Interviewer: The target is an Hpt domain-containing protein from Micrococcaceae: MSNSMSGTAPDGNGSHPPLNAAVMQPAAALQLPSGTLESGPAHLHMGTLRALAEELGDAAHVLRFLSTYLSMLPTRMGRIDVGLAAAEAEPSLEAVLSLKISSSMVGARVTERHCTAMEKMIRRDRLSDAIQALPALRRVTDQCYAARPHLLDRAAEALLAAAVHKAQAPRTLWDSGSRGL

The starting nanobody, numbered sequentially along its chain, is: AVQLQASGGGFVQPGGSLRLSCAASGFTSSIAMVGWFRQAPGKEREFVSAISWRSGSTYYADSVKGRFTISRDNSKNTVYLQMNSLRAEDTATYYCAAMTFEGRFYSVPKLYLYWGQGTQVTVSS

This is the structural model for those sequences.
């Protein structure tokens, strides 16, 4: 879990849940009603992350990629904001597709679905509809960003469980990408 | 990319002390945690200690608590492992490694993306 903005790691007594993180906080994201956050539009599809581990060769590379994706969320949202505010369809589409594709790669399926809907609006020259949809996309990405330490911890847990299963099968050194499949 | 260089190993009698250094260079802004691992001949690599690059929170394997102290000097991009009261079972090749996120799985080698070359520690009477 955790990146440079992440919460405090446990203080020397073994494994702990992530501590109080110095996370860049959207206005009300950390104080959202618990029922909304518990159902979590910010969840990650673990099958996608496991497939990415096969492509990148190990869990450490997947977690680097995920950490970068999460840290870039404010930048990518800013590009969408700028494109839509300028009423420029092509830059807006490029920004939305950049977020859509990266979300698909890490299994952020709720974000990906919002991007797909917005992509369709922009392609149909319905920029006003895309502008109206922007707050919902921003809310989901803000939740993902605020939950970075938790999401990375959950991803690490899932990838370690998958590695235990693969470690039961033989593999060659040059074939590390297959992980004994 | 990040490069890590471990140094400070050597030969010491039981009860002695050594200080290991792990100097980081390259894109060090990506480092979130630095860990020390060790591997004795015929054994699997095991966790020794870790430190958060930013907060300074420290973690230790039970076998080294009270004897080893991990610390950092971010002005030099260097992590230290002070090893006191050394025992024969501390004999191993010591590796430093860096992880790009903070999390509770700081003791798991496969989550560390960057690895230094080892430095040998030998404790023998």
């Amino acid at each position: 879990m955790s990146n440079s903005m992440s919460g405090t790691a446990p203080d020397g007594n073994g494994s702990h849940p992530p501590l109080n993180a110095a996370v860049m906080q959207p206005a009300a994201a950390l104080q959202l009603p618990s029922g909304t956050l518990e159902s979590g539009p910010a969840h990650l599809h673990m099958g996608t992350l496991r497939a990415l581990a096969e492509e990148l060769g190990d869990a450490a590379h997947v977690l680097r990629f995920l950490s970068t994706y999460l840290s870039m969320l404010p930048t990518r949202m800013g590009r969408i904001d700028v494109g839509l505010a300028a009423a420029e369809a092509e830059p807006s589409l490029e920004a939305v597709l950049s977020l859509k594709i990266s979300s698909s790669m890490v299994g952020a399926r709720v974000t990906e679905r919002h991007c797909t809907a917005m992509e369709k609006m922009i392609r149909r020259d319905r920029l006003s509809d895309a502008i109206q949809a922007l707050p919902a996309l921003r809310r989901v990405t803000d939740q993902c960003y605020a939950a970075r330490p938790h999401l990375l911890d959950r991803a690490a847990e899932a990838l370690l469980a998958a590695a235990v299963h693969k470690a039961q099968a033989p593999r060659t050194l040059w074939d590390s990408g297959s992980r004994g499949l | 990319a990040v490069q890590l260089q471990a140094s400070g190993g050597g030969f010491v009698q039981p009860g002695g002390s050594l200080r290991l250094s792990c100097a980081a260079s390259g894109f060090t802004s990506s480092i979130a945690m630095v860990g020390w691992f060790r591997q004795a001949p015929g054994k699997e690599r095991e966790f020794v200690s870790a430190i958060s690059w930013r907060s300074g929170s420290t973690y230790y394997a039970d076998s080294v608590k009270g004897r080893f102290t991990i610390s950092r000097d971010n002005s030099k991009n260097t992590v230290y492992l002070q090893m006191n009261s050394l025992r024969a079972e501390d004999t191993a090749t010591y590796y430093c490694a860096a992880m790009t996120f903070e999390g509770r799985f700081y003791s798991v080698p496969k989550l560390y993306l960057y690895w230094g070359q080892g430095t040998q520690v030998t404790v023998s009477s």

Designer: All structures and outcomes here are model predictions, untested by experiment.

Interviewer: The first step is F101->L in the binder's CDR3 loop, where F101 rests against target L63, L152 and A156. Is the variant predicted to lose affinity?

Designer: Yes, predicted affinity is lost, and no reliable pose emerges. Leucine may be too small to cover this hydrophobic patch. The start remains the working design.

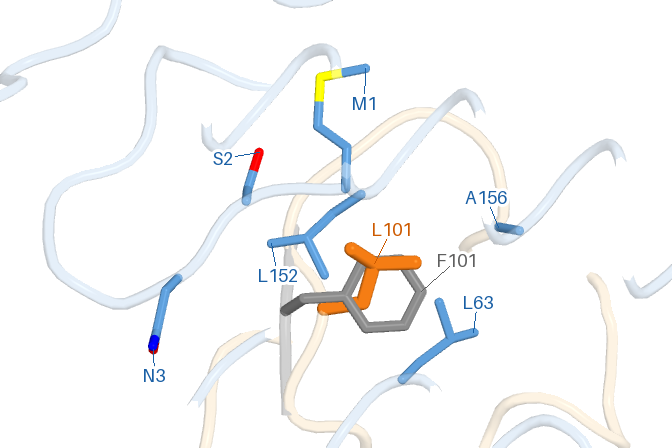
F101->L near target L63, L152 and A156, with the old side chain gray, the new one orange and target residues blue. Only one of the repeated predictions is pictured each time, with dashes for its possible hydrogen bonds; the description keeps to bonds found in a majority of the models.

Interviewer: Binder V108 touches target L160. Would V108->K help or hurt the interaction?

Designer: Help, the model says, so it joins the working design. The binder sits differently, with lysine still against L160. Its long stem may preserve the nonpolar contact while its charged tip reaches water.

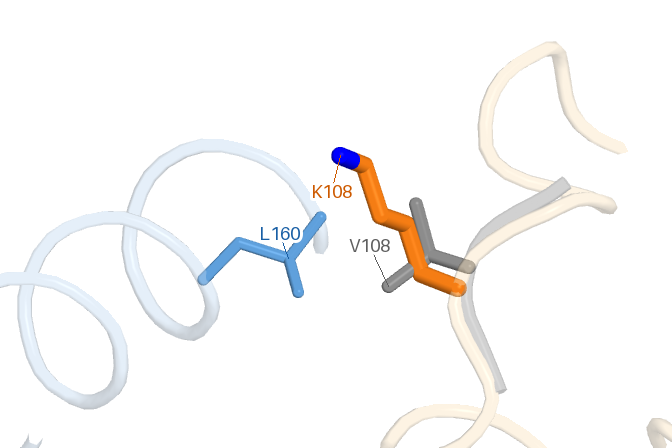
V108->K beside target L160.

Interviewer: Binder R104 lies against target D153 and forms salt bridges with D153 and E157. Is the R104->Y variant a stronger binder in the model?

Designer: No, it's predicted to be far weaker, with no dependable pose. Neutral tyrosine cannot form those salt bridges, which probably explains the loss. R104 stays.

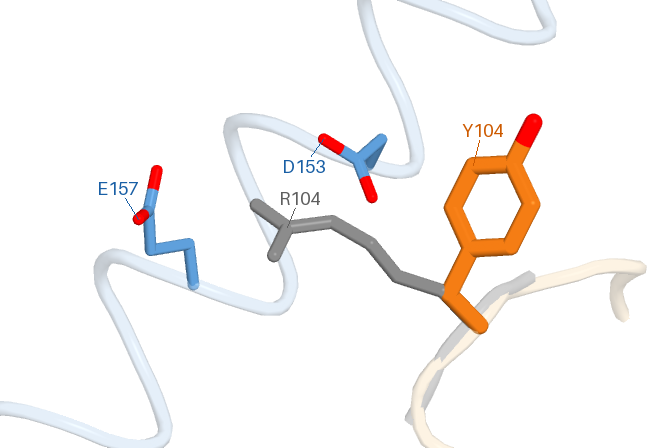
R104->Y with target D153 and E157.

Interviewer: Binder T100 contacts target R64. Is the T100->E variant expected to bind more tightly than the working design?

Designer: No, less tightly in the prediction, so it is set aside. Glutamate keeps the contact and adds a salt bridge to R64 as the pose shifts. Those contacts look favorable and don't explain the loss.

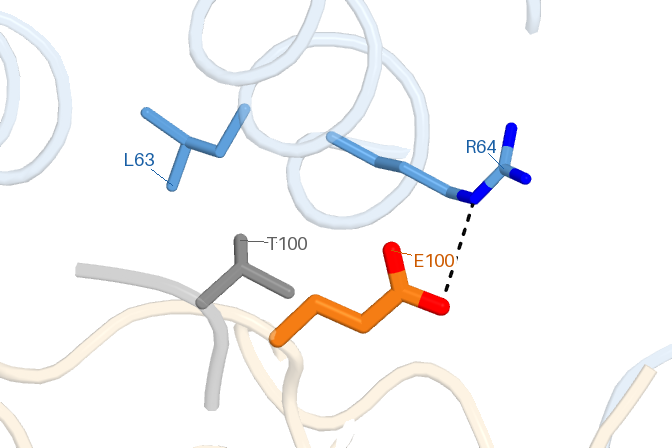
T100->E near target L63 and R64.

Interviewer: Back to binder F101, against target L63, L152 and A156. Is this binder improved by F101->Y?

Designer: It appears so in the model, and the mutation is kept. In a new pose, tyrosine retains those partners and also reaches target D153. Its ring likely covers the hydrophobic patch while its hydroxyl suits the polar edge.

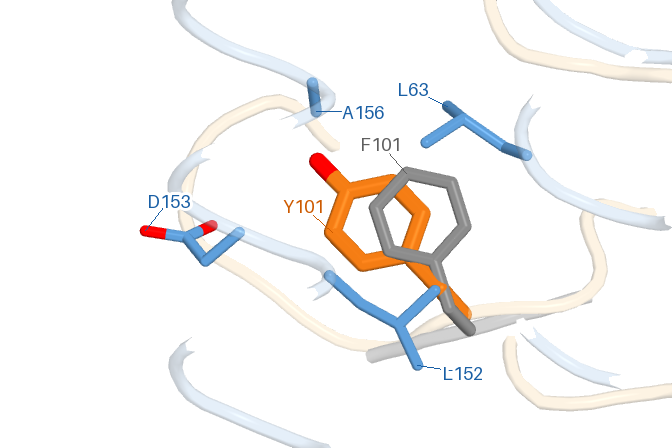
F101->Y among target L63, L152, D153 and A156.

Interviewer: Binder K108 leans on target L160. Does the K108->F variant lose predicted affinity?

Designer: Yes, the computed loss is large, so K108 stays. Phenylalanine still touches L160, but the binder is repositioned. Since lysine beats both valine and phenylalanine, flexibility or charge may matter more here than hydrophobicity.

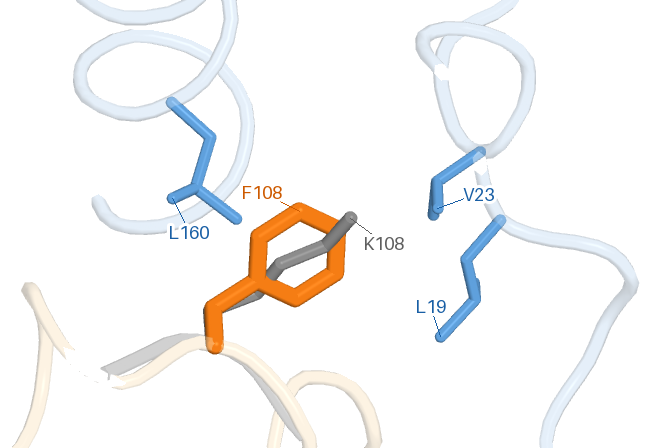
K108->F with target L19, V23 and L160.

Interviewer: Binder L111 nestles against target L63 and L160. Would L111->F help or hurt?

Designer: Hurt, and badly, by prediction. The model cannot place the variant reliably. A rigid ring may be too bulky between these helical residues, and leucine remains.

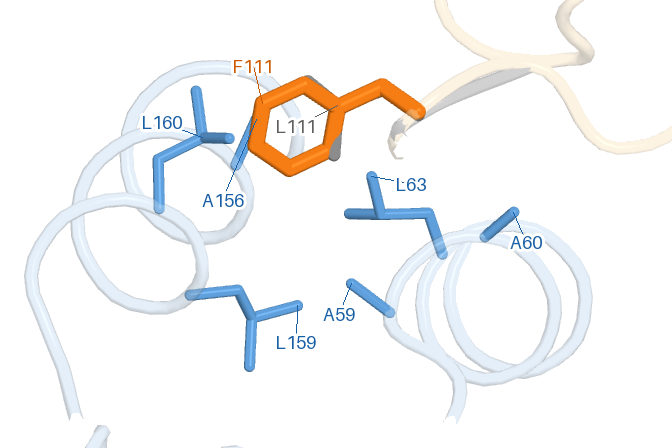
L111->F near target A60, L63 and L160.

Interviewer: Against those same target leucines, is the L111->M variant expected to be a stronger binder?

Designer: No, it's modelled as much weaker, again without a trustworthy pose, and is dropped. Methionine is flexible and close to leucine in size, so bulk alone seems insufficient as an explanation. The site probably favors leucine's branched shape.

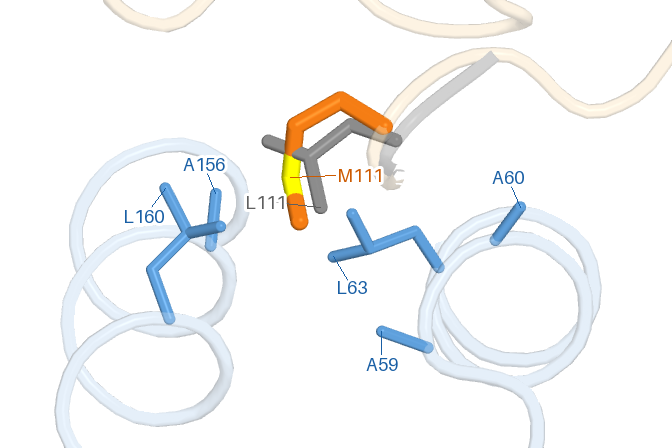
L111->M near target A60, L63 and L160.

Interviewer: Binder Y101 covers target L63, L152, D153 and A156. Is the Y101->D variant predicted to bind more tightly than the working design?

Designer: No, computed binding is far looser and the pose uncertain. Aspartate removes the ring and may repel target D153. Together with the leucine result, this suggests the position needs an aromatic side chain. Y101 stays.

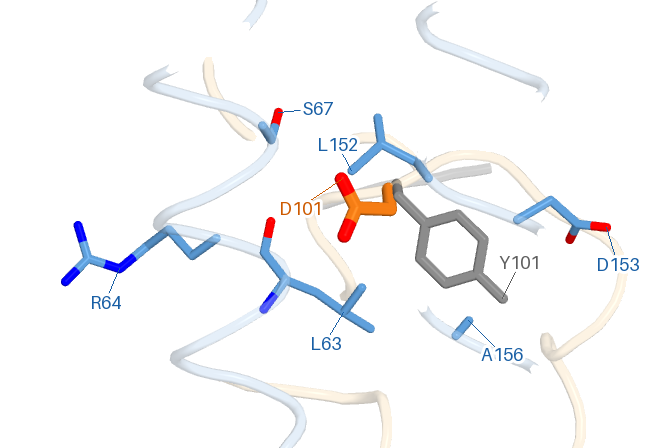
Y101->D among target L63, L152, D153 and A156.

Interviewer: Binder Y112 only grazes target A60. Is the binder improved by Y112->V?

Designer: It appears not; predicted binding worsens sharply, so tyrosine is retained. Valine has no lasting target contact, and the pose changes. Losing so faint a contact hardly explains this, but the tyrosine may support the loop's shape.

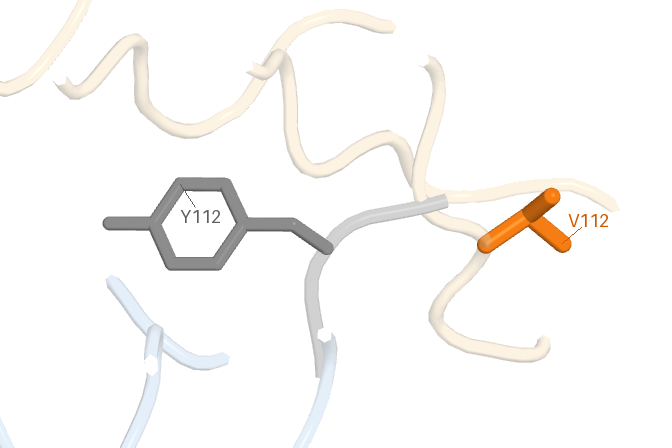
Y112->V, with no target residue close enough to show.

Interviewer: Binder T100 still meets target R64. Does T100->E, applied to the current working design, lose predicted affinity?

Designer: No, it gains predicted affinity and is carried forward. Glutamate again contacts R64 and forms a salt bridge with it, in a changed pose. This variant differs from the earlier T100->E variant only by F101->Y, so the neighboring tyrosine may position the loop to make the charge pair worthwhile.

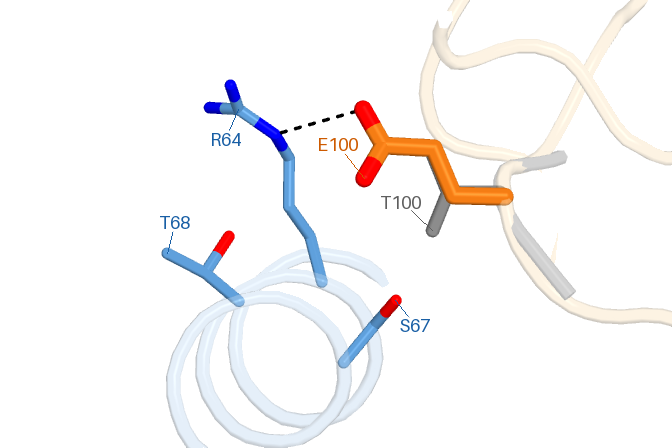
T100->E with target R64, S67 and T68.

Interviewer: Binder Y106 brushes L19, in a target loop. Would Y106->N help or hurt the interaction?

Designer: Hurt, according to the model, so Y106 remains. The binder settles differently, and asparagine makes no consistent target contact. It may be too small or polar to replace the ring.

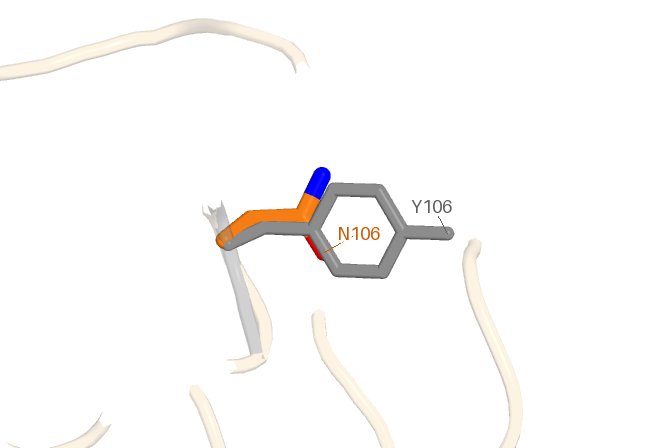
Y106->N, with no target residue near enough to draw.

Interviewer: Binder G103 lightly touches target L19 and D153. Is the G103->V variant computed to be a stronger binder?

Designer: No, it's predicted to be far weaker, with no convincing placement. Glycine allows backbone turns that valine resists, and such a turn may help aim the binder's R104. Glycine stays.

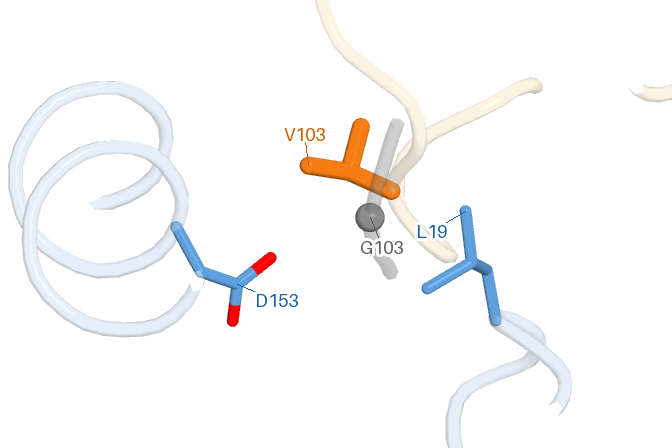
G103->V near target L19 and D153.

Interviewer: Returning to binder Y106 and its faint contact with target L19, is the Y106->Q variant expected to bind more tightly than the working design?

Designer: No, less tightly in the model, so it isn't kept. The pose changes, and glutamine finds no stable partner on the target. Both amides fall short, suggesting that the ring contributes something, perhaps support within the loop.

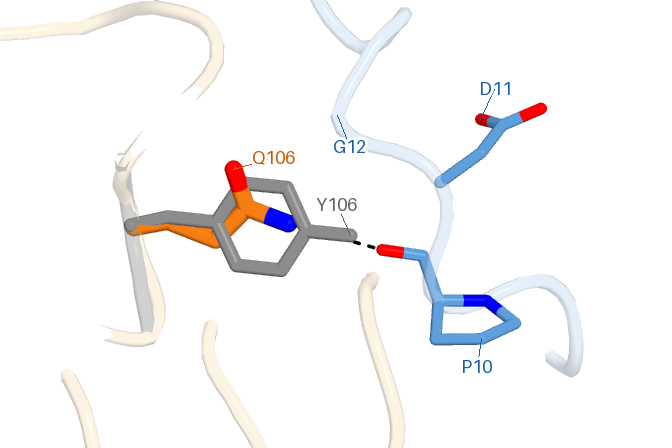
Y106->Q with target P10, D11 and G12.

Interviewer: Binder L111 still sits against target L63 and L160. With E100 now in the binder, is it improved by L111->F?

Designer: It appears not; predicted binding worsens greatly, and no clear pose forms. Phenylalanine fares poorly in both backgrounds, which suggests a persistent shape mismatch. L111 stays.

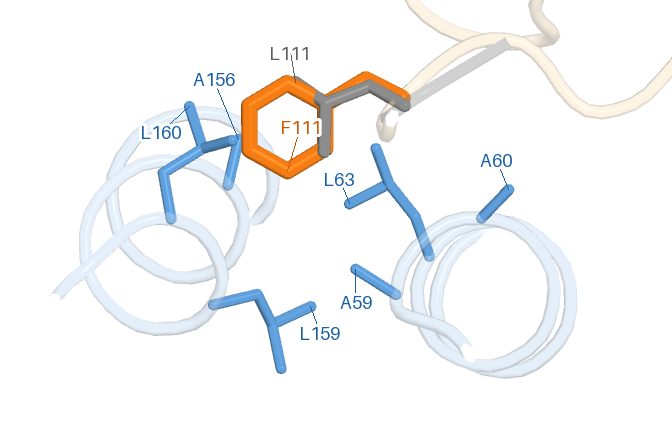
L111->F among target A59, L63, L159 and L160.

Interviewer: Which design ranks best overall?

Designer: The one with T100->E, F101->Y and V108->K. It has a confidently modelled interface and is predicted to bind far better than the start: AVQLQASGGGFVQPGGSLRLSCAASGFTSSIAMVGWFRQAPGKEREFVSAISWRSGSTYYADSVKGRFTISRDNSKNTVYLQMNSLRAEDTATYYCAAMEYEGRFYSKPKLYLYWGQGTQVTVSS

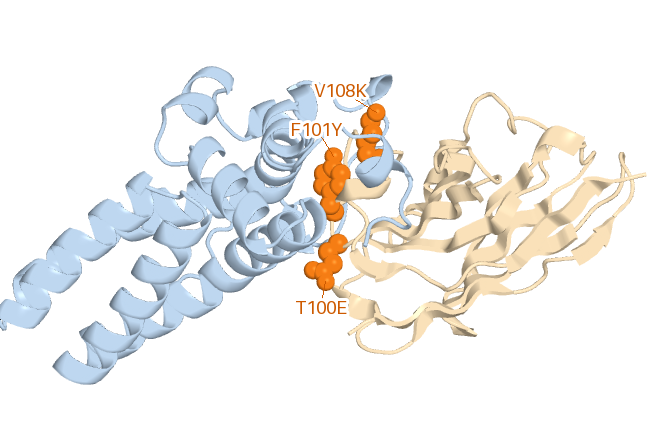
The whole final complex, with the target pale blue, the binder pale orange and side chains that differ from the start as orange spheres.

Interviewer: What does this target want from a binder?

Designer: The predictions favor a CDR3 that covers a hydrophobic helical surface and pairs with the charges around it. At binder position 101, that means an aromatic ring, preferably tyrosine, which lies on target L63, L152 and A156 and hydrogen-bonds to D153 in the final model. Position 111 favors leucine against target L63 and L160, and 108 favors lysine beside L160. Arginine at 104 pairs with target D153 and E157, while glutamate at 100 pairs with target R64, helping once binder Y101 is present.

Other modelled contacts go unprobed by these steps. Binder F105 meets target A156, E157 and L160, and binder L113 meets target A60, H61 and R64. Binder K110 shares a backbone hydrogen bond with target A60, and binder Y59 and E102 touch target L19.

The predictions disfavor losing the binder's ring at 101 or charge at 104, placing phenylalanine at 108, and reshaping L111. They also favor keeping binder G103, Y106 and Y112, which seem to matter despite scarcely reaching the target.